# Side-chain changes in an antibody Fv designed against HypA

## The starting design

The target was the hydrogenase maturation nickel metallochaperone HypA from Atribacterota, possibly a single domain of the protein, and the binder was an antibody Fv. All structures and effects on binding described here were computed by a predictive model, not measured at the bench.

Target sequence: MHELRLVREVFEDLLRRGEAEGLQRITRVYLRMGDFTEIDPEVLRYFFTEESRGTILEGAELVIEHSPLRELRLLSFEGE

Starting design: VH: EVQLQESGTELVKPGASVKISCKASGYVSKYSRMHWVKQRPEQGLEWIGYIYPPNGFTKYNEKFKVKATLTADQSSSTAYMQLNSLTSEDSAVYFCKREDLEDPSGDYWGQGTTLTVSS VL: DIELTQSPSSLSASLGGKVTITCKASQDIFESLGWYQHKPGKGPRLLIHYASNLNPGIPSRFRGSGSGRDYSFSISNLEGGDIATYYCLQSNYGYTFGGGTKLEIK

Here is the predicted structure of the unmutated complex.
Amino acid sequence: MHELRLVREVFEDLLRRGEAEGLQRITRVYLRMGDFTEIDPEVLRYFFTEESRGTILEGAELVIEHSPLRELRLLSFEGE
Amino acid sequence: EVQLQESGTELVKPGASVKISCKASGYVSKYSRMHWVKQRPEQGLEWIGYIYPPNGFTKYNEKFKVKATLTADQSSSTAYMQLNSLTSEDSAVYFCKREDLEDPSGDYWGQGTTLTVSS
Amino acid sequence: DIELTQSPSSLSASLGGKVTITCKASQDIFESLGWYQHKPGKGPRLLIHYASNLNPGIPSRFRGSGSGRDYSFSISNLEGGDIATYYCLQSNYGYTFGGGTKLEIK
């Protein structure tokens, strides 16, 4: 399985949820992330920075907590 | 298509350092990593580490953490590996390899750099 | 650290025959395993990604399978061009190559 595809799915779900709630900006995103050698926090952060340009996610702070499981989960997000 | 060109063959003395380069040409995904791999005839292939060129993040095989230092220059599409305190055990062929994180079939290798450490 | 045990270390087979190579991981690697062909004087070539998916341009006589800790690779209808050393690579917990299998065709 290609782990960057999982990150992209989470990113797109965030956009859909934020738009469905009528948010003009998402300011903080809380994620739980296990160990993936193809994707680590630095690559995840770079992905979000590059893909969020011009979207309601642009400039959002990513808060990533560690999981001992092989997972990537959206926990919650904040916006205005 | 991505092509990787490594620096040429090196003959060096024990105790010296060497810096091997790997230049990428063609379209290179911004979601890709540059790896380094060591090959000795009787020991097969060993993974040394990778660098993520956009931000310089590195990860190393613990065996090579002191021996090797990985750097990159994103503006020139060139990655580097410096090997320190060379011994005869460092004599090997060294490959750079680019891993595409968006396309799992995207796997590109340099031609190899032969390093010979002798007195 | 993941141990990746590749077997056998060498093989000799006839043209038109079939060979099978195995890799066993010390723990589940979630099919994050590639198979490489390496010929002298060239960089390795990725044949199969994610345990069973053929790379573009690779003939279907190359096959990969497996899950969990146990993975297999086979070449059917062997040709002289298949003379090479073959490696598995796990990429789920760092990067670990198998010990390699030298294939000779008699």

Residues are numbered sequentially along each chain, without an antibody numbering scheme. Binder residues are marked heavy or light, and all others belong to the target.

The Fv lay across two helices and the neighbouring loops. In CDR-H1, heavy Tyr31 rested against Leu4, Tyr46, Phe47 and Glu51 and hydrogen-bonded to Glu51, while heavy Lys30 formed a salt bridge with Glu50 and heavy Arg33 met Glu38. CDR-H2 covered Asp40, Glu42, Val43 and Tyr46. CDR-H3 ran along His2 and Leu4, with heavy Glu102 paired to Arg8. The light chain reached Met1, His2, Thr37, Glu38 and Arg70.

## Glutamine in place of heavy Asn55

Glutamine in place of heavy Asn55, in CDR-H2, was predicted to be tolerated, with no real gain. The asparagine had only grazed Glu42. The longer amide hydrogen-bonded to that residue's backbone and lay against Tyr46, and heavy Arg33 gained a salt bridge with Asp40. These additions brought no evident benefit, and the starting design was kept.

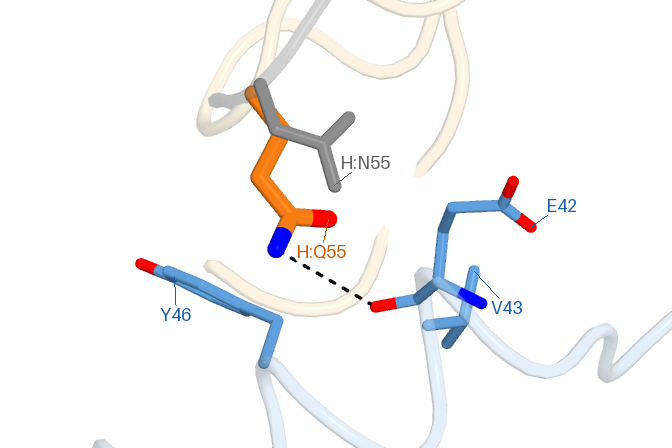
Glutamine in place of heavy Asn55 near Glu42, Val43 and Tyr46, with the old side chain gray, the new one orange and target residues blue. These views use one predicted model apiece and draw its polar contacts as dashes; the text counts only contacts that most of the models share.

## Arginine in place of heavy Tyr31, tyrosine in place of heavy Leu101

A variant with arginine in place of heavy Tyr31 and tyrosine in place of heavy Leu101, in CDR-H3, came out far behind in the prediction. It could not be placed reliably on the target, so its contacts are unknown. The original tyrosine had occupied a largely hydrophobic patch, and the leucine's backbone had bonded to His2. A charged side chain may have suited that patch poorly, although either change could have been responsible.

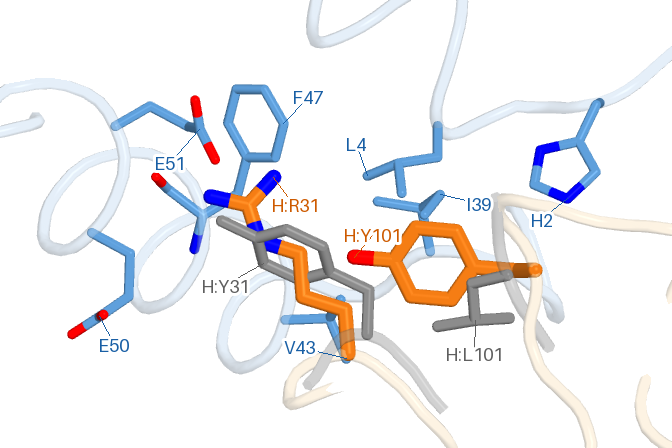
Arginine at heavy 31 and tyrosine at heavy 101, laid onto the earlier design's pose near His2, Leu4, Phe47 and Glu51.

## Phenylalanine in place of heavy Tyr52, histidine in place of heavy Phe57

Predicted binding was stronger with phenylalanine in place of heavy Tyr52 and histidine in place of heavy Phe57, both in CDR-H2. The ring at heavy 52 still met Val43 and Tyr46, suggesting that the hydroxyl was dispensable. At heavy 57, a nonpolar ring against Asp40 and Glu42 gave way to one that hydrogen-bonded to Asp40, plausibly a better match for an acidic surface. The credit could not be divided, and both changes were carried forward.

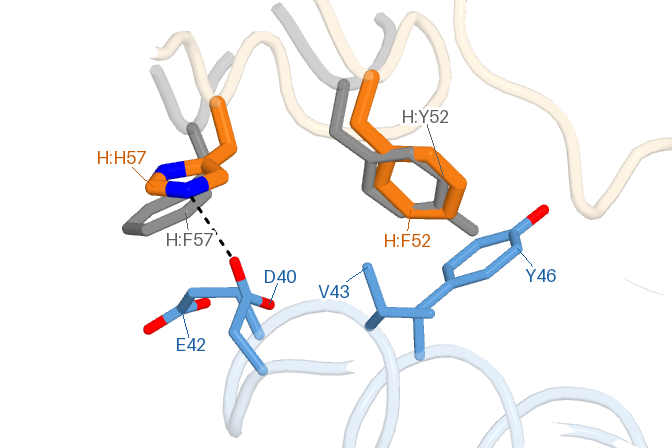
Phenylalanine at heavy 52 and histidine at heavy 57, with Asp40, Glu42, Val43 and Tyr46.

## Serine in place of light Tyr50

Serine in place of light Tyr50, in CDR-L2, left predicted affinity about level with the best design so far. The ring's contact with His2 disappeared, and the serine found no lasting partner. Light Tyr93 gained contact with Phe36, while heavy Arg33 and light Ser91 lost interactions with the Thr37–Glu38 loop. The tyrosine appeared inessential, but it was retained.

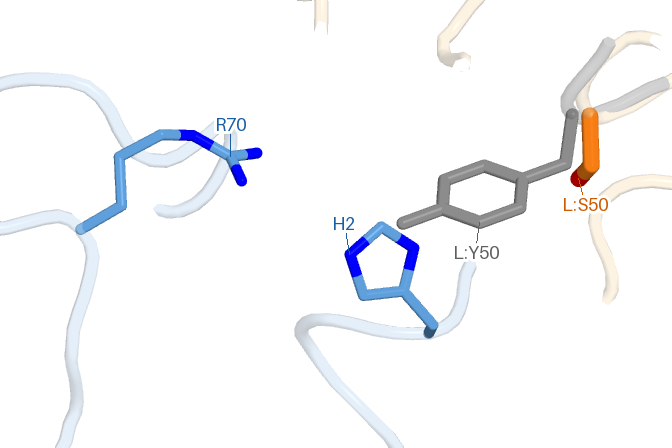
Serine in place of light Tyr50, with His2 and Arg70.

## Serine in place of heavy Tyr31, tryptophan in place of light Tyr50

A large predicted loss followed from serine in place of heavy Tyr31 together with tryptophan in place of light Tyr50. The tryptophan lay on His2 as its predecessor had, but the serine kept only Phe47 and lost the bond to Glu51. The heavy Lys30 salt bridge and the contact of heavy Leu101 with Leu4 also went, although heavy Asn55 gained a bond to the Glu42 backbone. Vacating the patch around heavy 31 seemed the likelier cause.

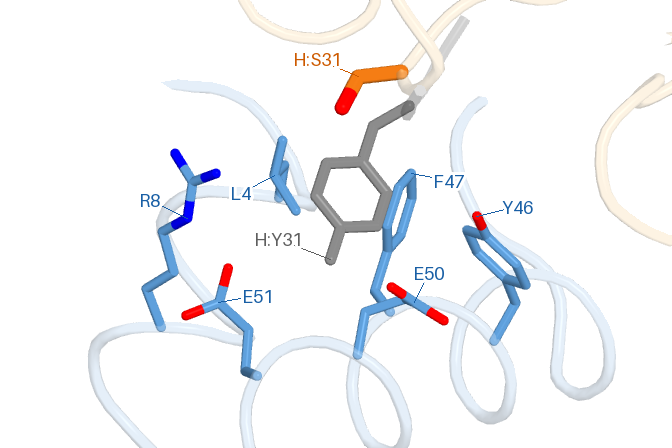
Serine in place of heavy Tyr31, with Leu4, Tyr46, Phe47 and Glu51.

## Leucine in place of heavy Arg33

Leucine in place of heavy Arg33, in CDR-H1, was predicted to be advantageous. The arginine had leaned on Glu38 and hydrogen-bonded to the backbone of Thr37 and Glu38, whereas the leucine merely brushed Val43. The contacts therefore did not explain the gain. Possibly those bonds had not repaid the cost of confining and desolvating a long, charged side chain. This variant became the best design so far.

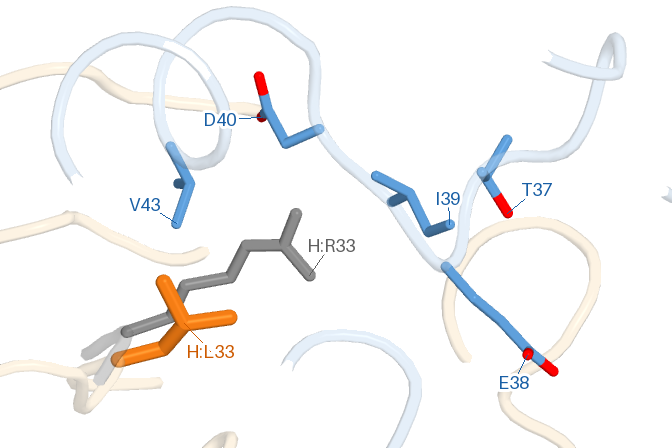
Leucine in place of heavy Arg33, with Thr37, Glu38, Asp40 and Val43.

## Glutamine in place of heavy Tyr31, histidine in place of light Tyr50

With glutamine in place of heavy Tyr31 and histidine in place of light Tyr50, predicted affinity fell sharply. No dependable binding arrangement emerged. Glutamine can hydrogen-bond but offers no ring to Leu4, Tyr46 and Phe47. Since light 50 had earlier accepted serine, suspicion fell mainly on the heavy-chain change.

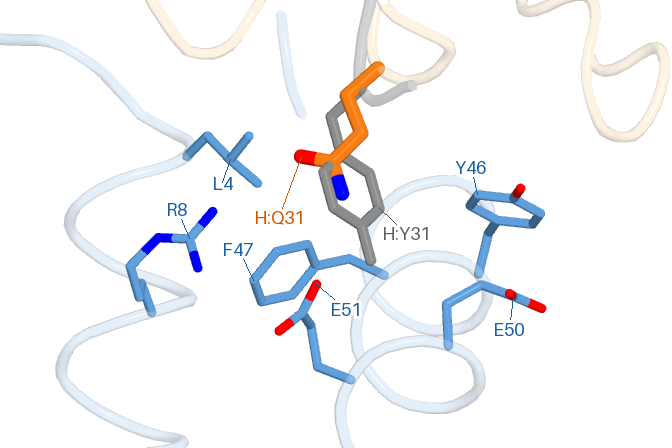
Glutamine in place of heavy Tyr31, with Leu4, Tyr46, Phe47 and Glu51.

## Tryptophan in place of heavy Phe52, arginine in place of light Tyr93

Tryptophan in place of heavy Phe52, combined with arginine in place of light Tyr93 in CDR-L3, was predicted to be severely damaging. The tryptophan kept the phenylalanine's contacts with Val43 and Tyr46, and the arginine lay against Phe36, where the tyrosine had only skimmed Thr37. Nothing in these contacts accounted for the loss, though the larger ring or the new charge may have fitted badly.

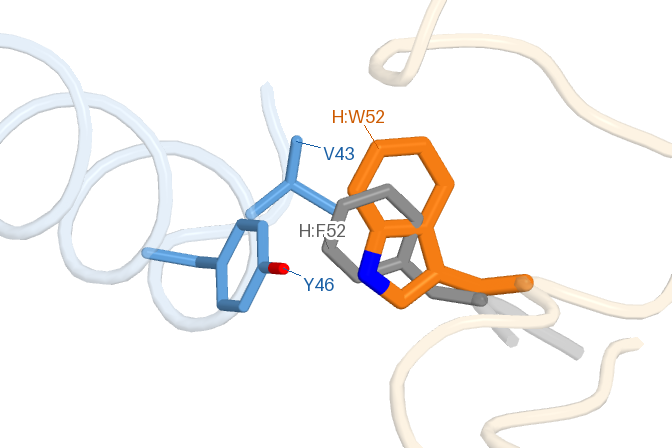
Tryptophan in place of heavy Phe52, with Val43 and Tyr46.

## Isoleucine in place of heavy Leu101, glutamate in place of heavy Pro104

Two changes in CDR-H3, isoleucine in place of heavy Leu101 and glutamate in place of heavy Pro104, gave weaker predicted binding. The isoleucine kept Leu4 and added Glu38. The glutamate hydrogen-bonded to His2 but lost the proline's contact with Arg5. New contacts formed around Thr37 and Glu38, while heavy Tyr50 lost its bond to Asp40 and light Phe30 left Arg70. Removing the rigid proline or adding a β-branched residue may have reshaped the loop.

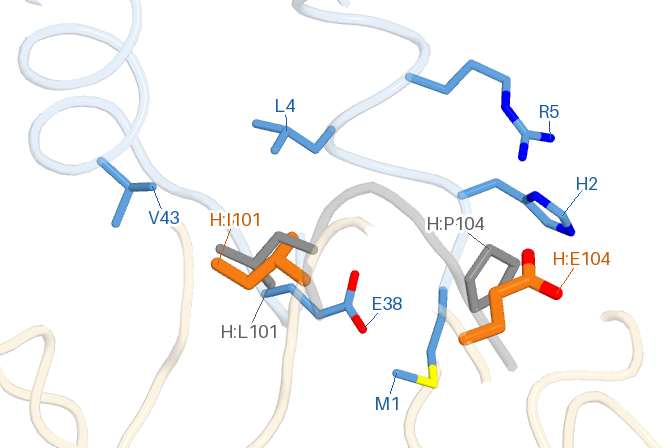
Isoleucine at heavy 101 and glutamate at heavy 104, with His2, Leu4, Arg5 and Glu38.

## Tyrosine in place of light Leu89

Tyrosine in place of light Leu89, in CDR-L3, was neutral in the prediction and was not adopted. Neither side chain engaged the target consistently, which probably explained the indifference.

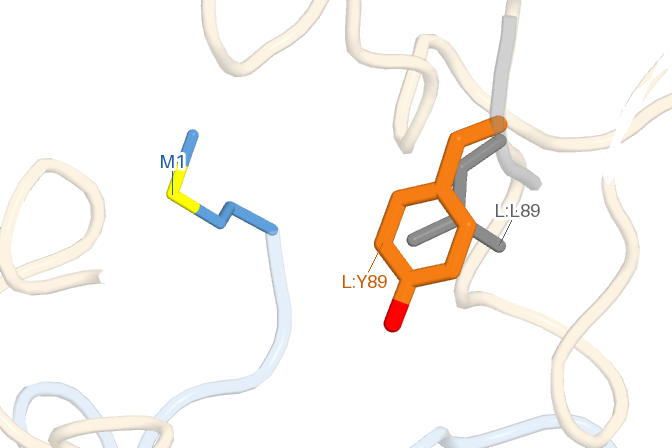
Tyrosine in place of light Leu89, with Met1.

## Tryptophan in place of heavy Asn55, arginine in place of heavy His57

The variant carrying tryptophan in place of heavy Asn55 and arginine in place of heavy His57 came out behind in the prediction. The tryptophan spread over Glu42, Arg45 and Tyr46, far more contact than the asparagine had made, and the arginine replaced the histidine's hydrogen bond to Asp40 with a salt bridge. These seemingly favorable contacts left the loss unexplained. As with glutamine at heavy 55, touching more of this helix did not ensure a gain.

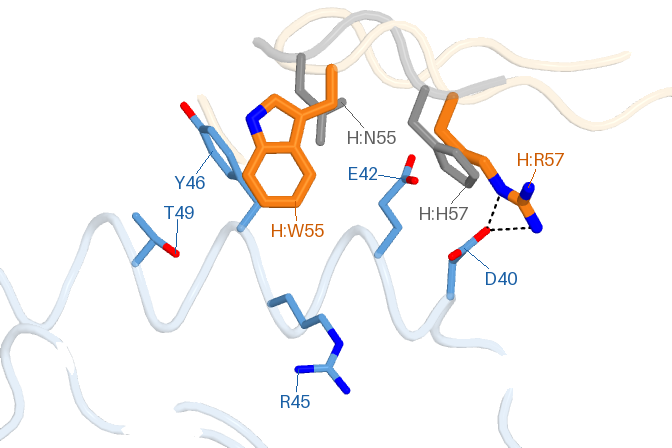
Tryptophan at heavy 55 and arginine at heavy 57, with Asp40, Glu42, Arg45 and Tyr46.

## Asparagine in place of light Tyr93

Predicted binding was essentially unchanged by asparagine in place of light Tyr93. Only a glancing contact with Thr37 was given up, suggesting that the ring had contributed little. The best design so far kept its tyrosine.

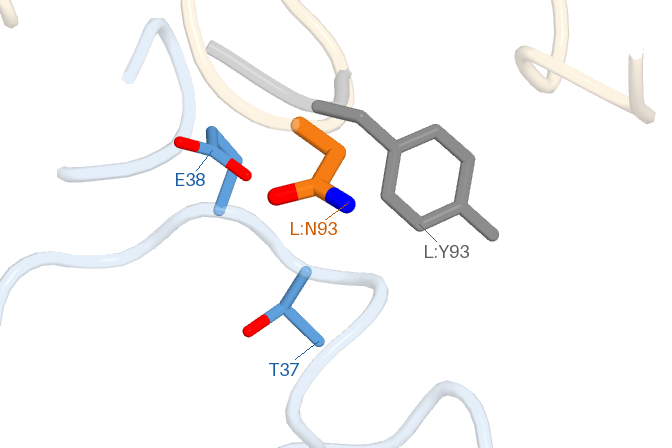
Asparagine in place of light Tyr93, with Thr37 and Glu38.

## Methionine in place of heavy Lys30, isoleucine in place of heavy Leu101

Methionine in place of heavy Lys30 and isoleucine in place of heavy Leu101 together produced a predicted loss. The lysine had by then been only loosely in touch with Glu50 and Glu51, and the methionine just reached Tyr46. The isoleucine preserved the Leu4 contact, and heavy Glu102 gained a backbone hydrogen bond to Arg5. Losing a positive charge near the glutamates may have mattered, as may the isoleucine's shape.

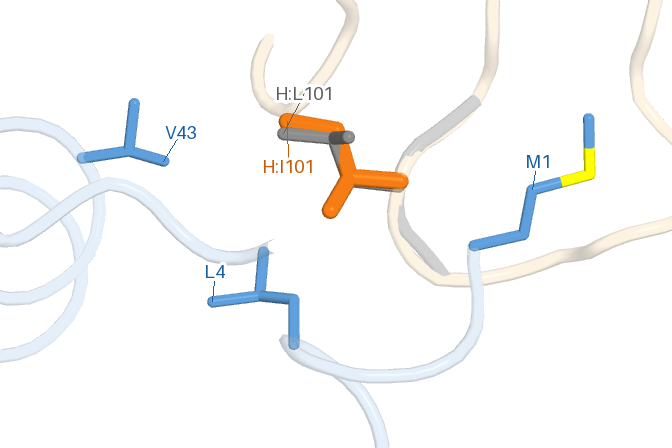
Isoleucine in place of heavy Leu101, with Met1, Leu4 and Val43.

## Tryptophan in place of heavy Tyr31, isoleucine in place of heavy Leu101

Predicted affinity fell with tryptophan in place of heavy Tyr31 and isoleucine in place of heavy Leu101. The tryptophan still covered Leu4, Tyr46 and Phe47 but no longer engaged Glu51, while the isoleucine extended from Leu4 to Glu38 and Ile39. The loss was milder than with the earlier replacements at heavy 31, consistent with a ring preserving part of the tyrosine's role. The isoleucine, never tested alone, may have shared the blame.

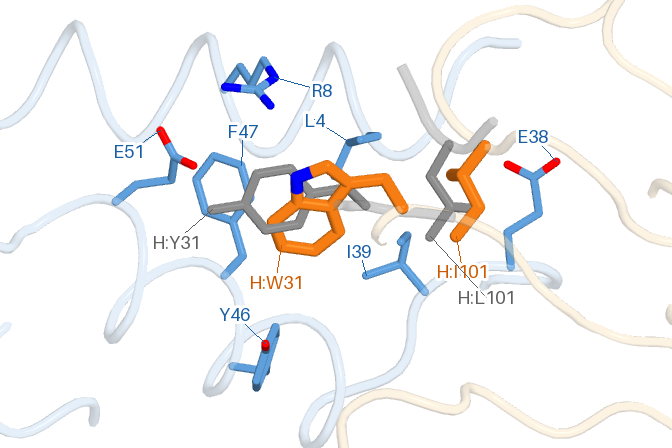
Tryptophan at heavy 31 and isoleucine at heavy 101, with Leu4, Glu38, Ile39, Tyr46, Phe47 and Glu51.

## Isoleucine in place of heavy Tyr31

On its own, isoleucine in place of heavy Tyr31 made predicted binding much weaker. It held only Tyr46, abandoning Leu4, Phe47 and Glu51. Heavy Tyr50 also lost its bond to Asp40 and heavy Pro104 left His2 and Arg5, although light Tyr95 gained Thr37. This single change implied that hydrophobicity was not enough, and that the site needed the reach and flat face of a ring.

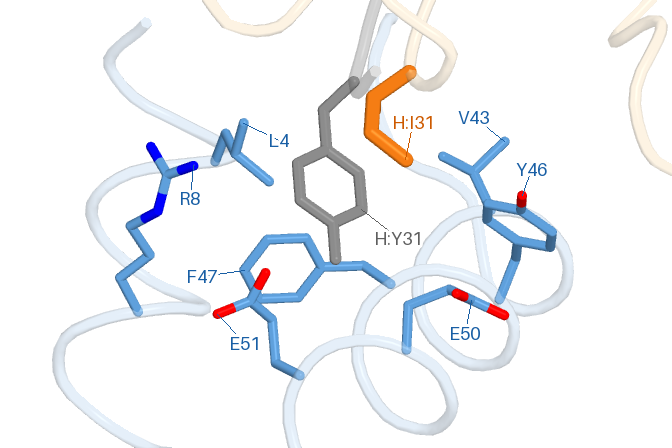
Isoleucine in place of heavy Tyr31, with Leu4, Tyr46, Phe47 and Glu51.

## Arginine in place of light Ser91

Arginine in place of light Ser91, in CDR-L3, brought neither a predicted gain nor a loss, and was set aside. The serine had made slight contact with Met1 and Glu38, and the arginine did likewise with His2 and Glu38. No salt bridge appeared, so the added charge apparently went unused.

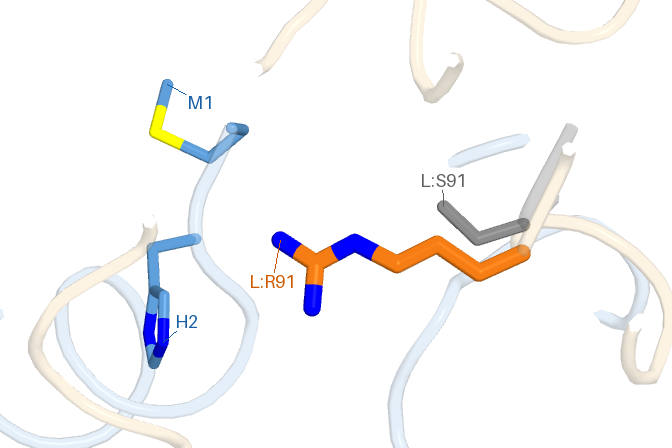
Arginine in place of light Ser91, with Met1 and His2.

## Valine in place of heavy Phe52, glutamine in place of heavy Glu102

Valine in place of heavy Phe52, paired with glutamine in place of heavy Glu102, was predicted to be damaging. The valine scarcely reached Val43 and Tyr46. The glutamine reduced the Arg8 salt bridge to a hydrogen bond and lost Leu4. Heavy Pro104 also left His2 and Arg5, while heavy Tyr31 gained Glu50. Both poorer packing and the lost charge pairing were plausible causes.

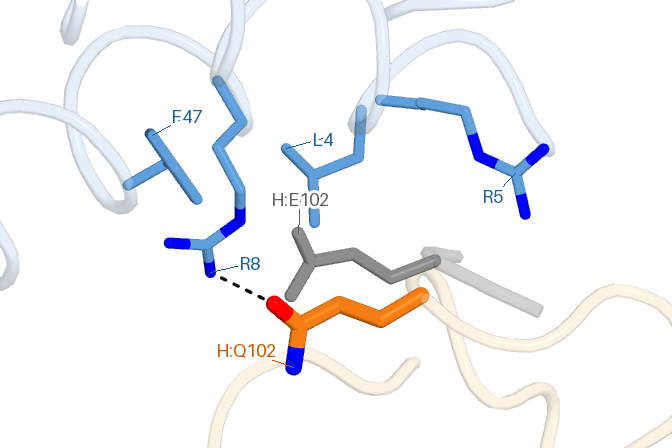
Glutamine in place of heavy Glu102, with Leu4, Arg5, Arg8 and Phe47.

## The resulting design and what the target favored

The best design overall carried leucine in place of heavy Arg33, phenylalanine in place of heavy Tyr52 and histidine in place of heavy Phe57. It came out far ahead of the start in the prediction, with moderate confidence in the modelled interface.

Final design: VH: EVQLQESGTELVKPGASVKISCKASGYVSKYSLMHWVKQRPEQGLEWIGYIFPPNGHTKYNEKFKVKATLTADQSSSTAYMQLNSLTSEDSAVYFCKREDLEDPSGDYWGQGTTLTVSS VL: DIELTQSPSSLSASLGGKVTITCKASQDIFESLGWYQHKPGKGPRLLIHYASNLNPGIPSRFRGSGSGRDYSFSISNLEGGDIATYYCLQSNYGYTFGGGTKLEIK

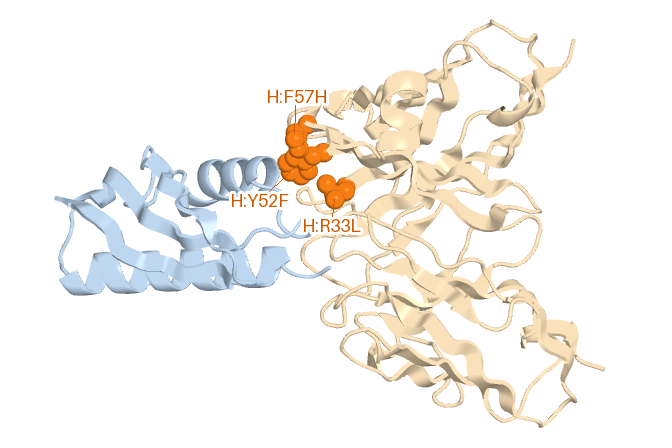
The final complex, with the target pale blue, the binder pale orange and the side chains that differ from the start as orange spheres.

Above all, the predictions favored tyrosine at heavy 31, with its ring on Leu4, Tyr46 and Phe47 and a hydrogen bond to Glu51. With less certainty, because the changes came in pairs, they favored phenylalanine at heavy 52 over Val43 and Tyr46, and histidine at heavy 57, which joined heavy Tyr50 in bonding to Asp40. At heavy 33, uncharged leucine was preferred to arginine.

The predictions also supported leaving CDR-H3 intact, with heavy Leu101 on Leu4, acidic heavy Glu102 against Arg8, and heavy Pro104 over His2 and Arg5. Light Phe30, Ser32 and Asn92 completed the interface at Arg70 and Glu38 but were never varied, while light 50, 89, 91 and 93 each tolerated a single change without benefit. The clearest thing to avoid was a non-aromatic residue at heavy 31. The predictions further argued against a much larger or smaller side chain at heavy 52, and against adding bulk or charge merely to make more contacts.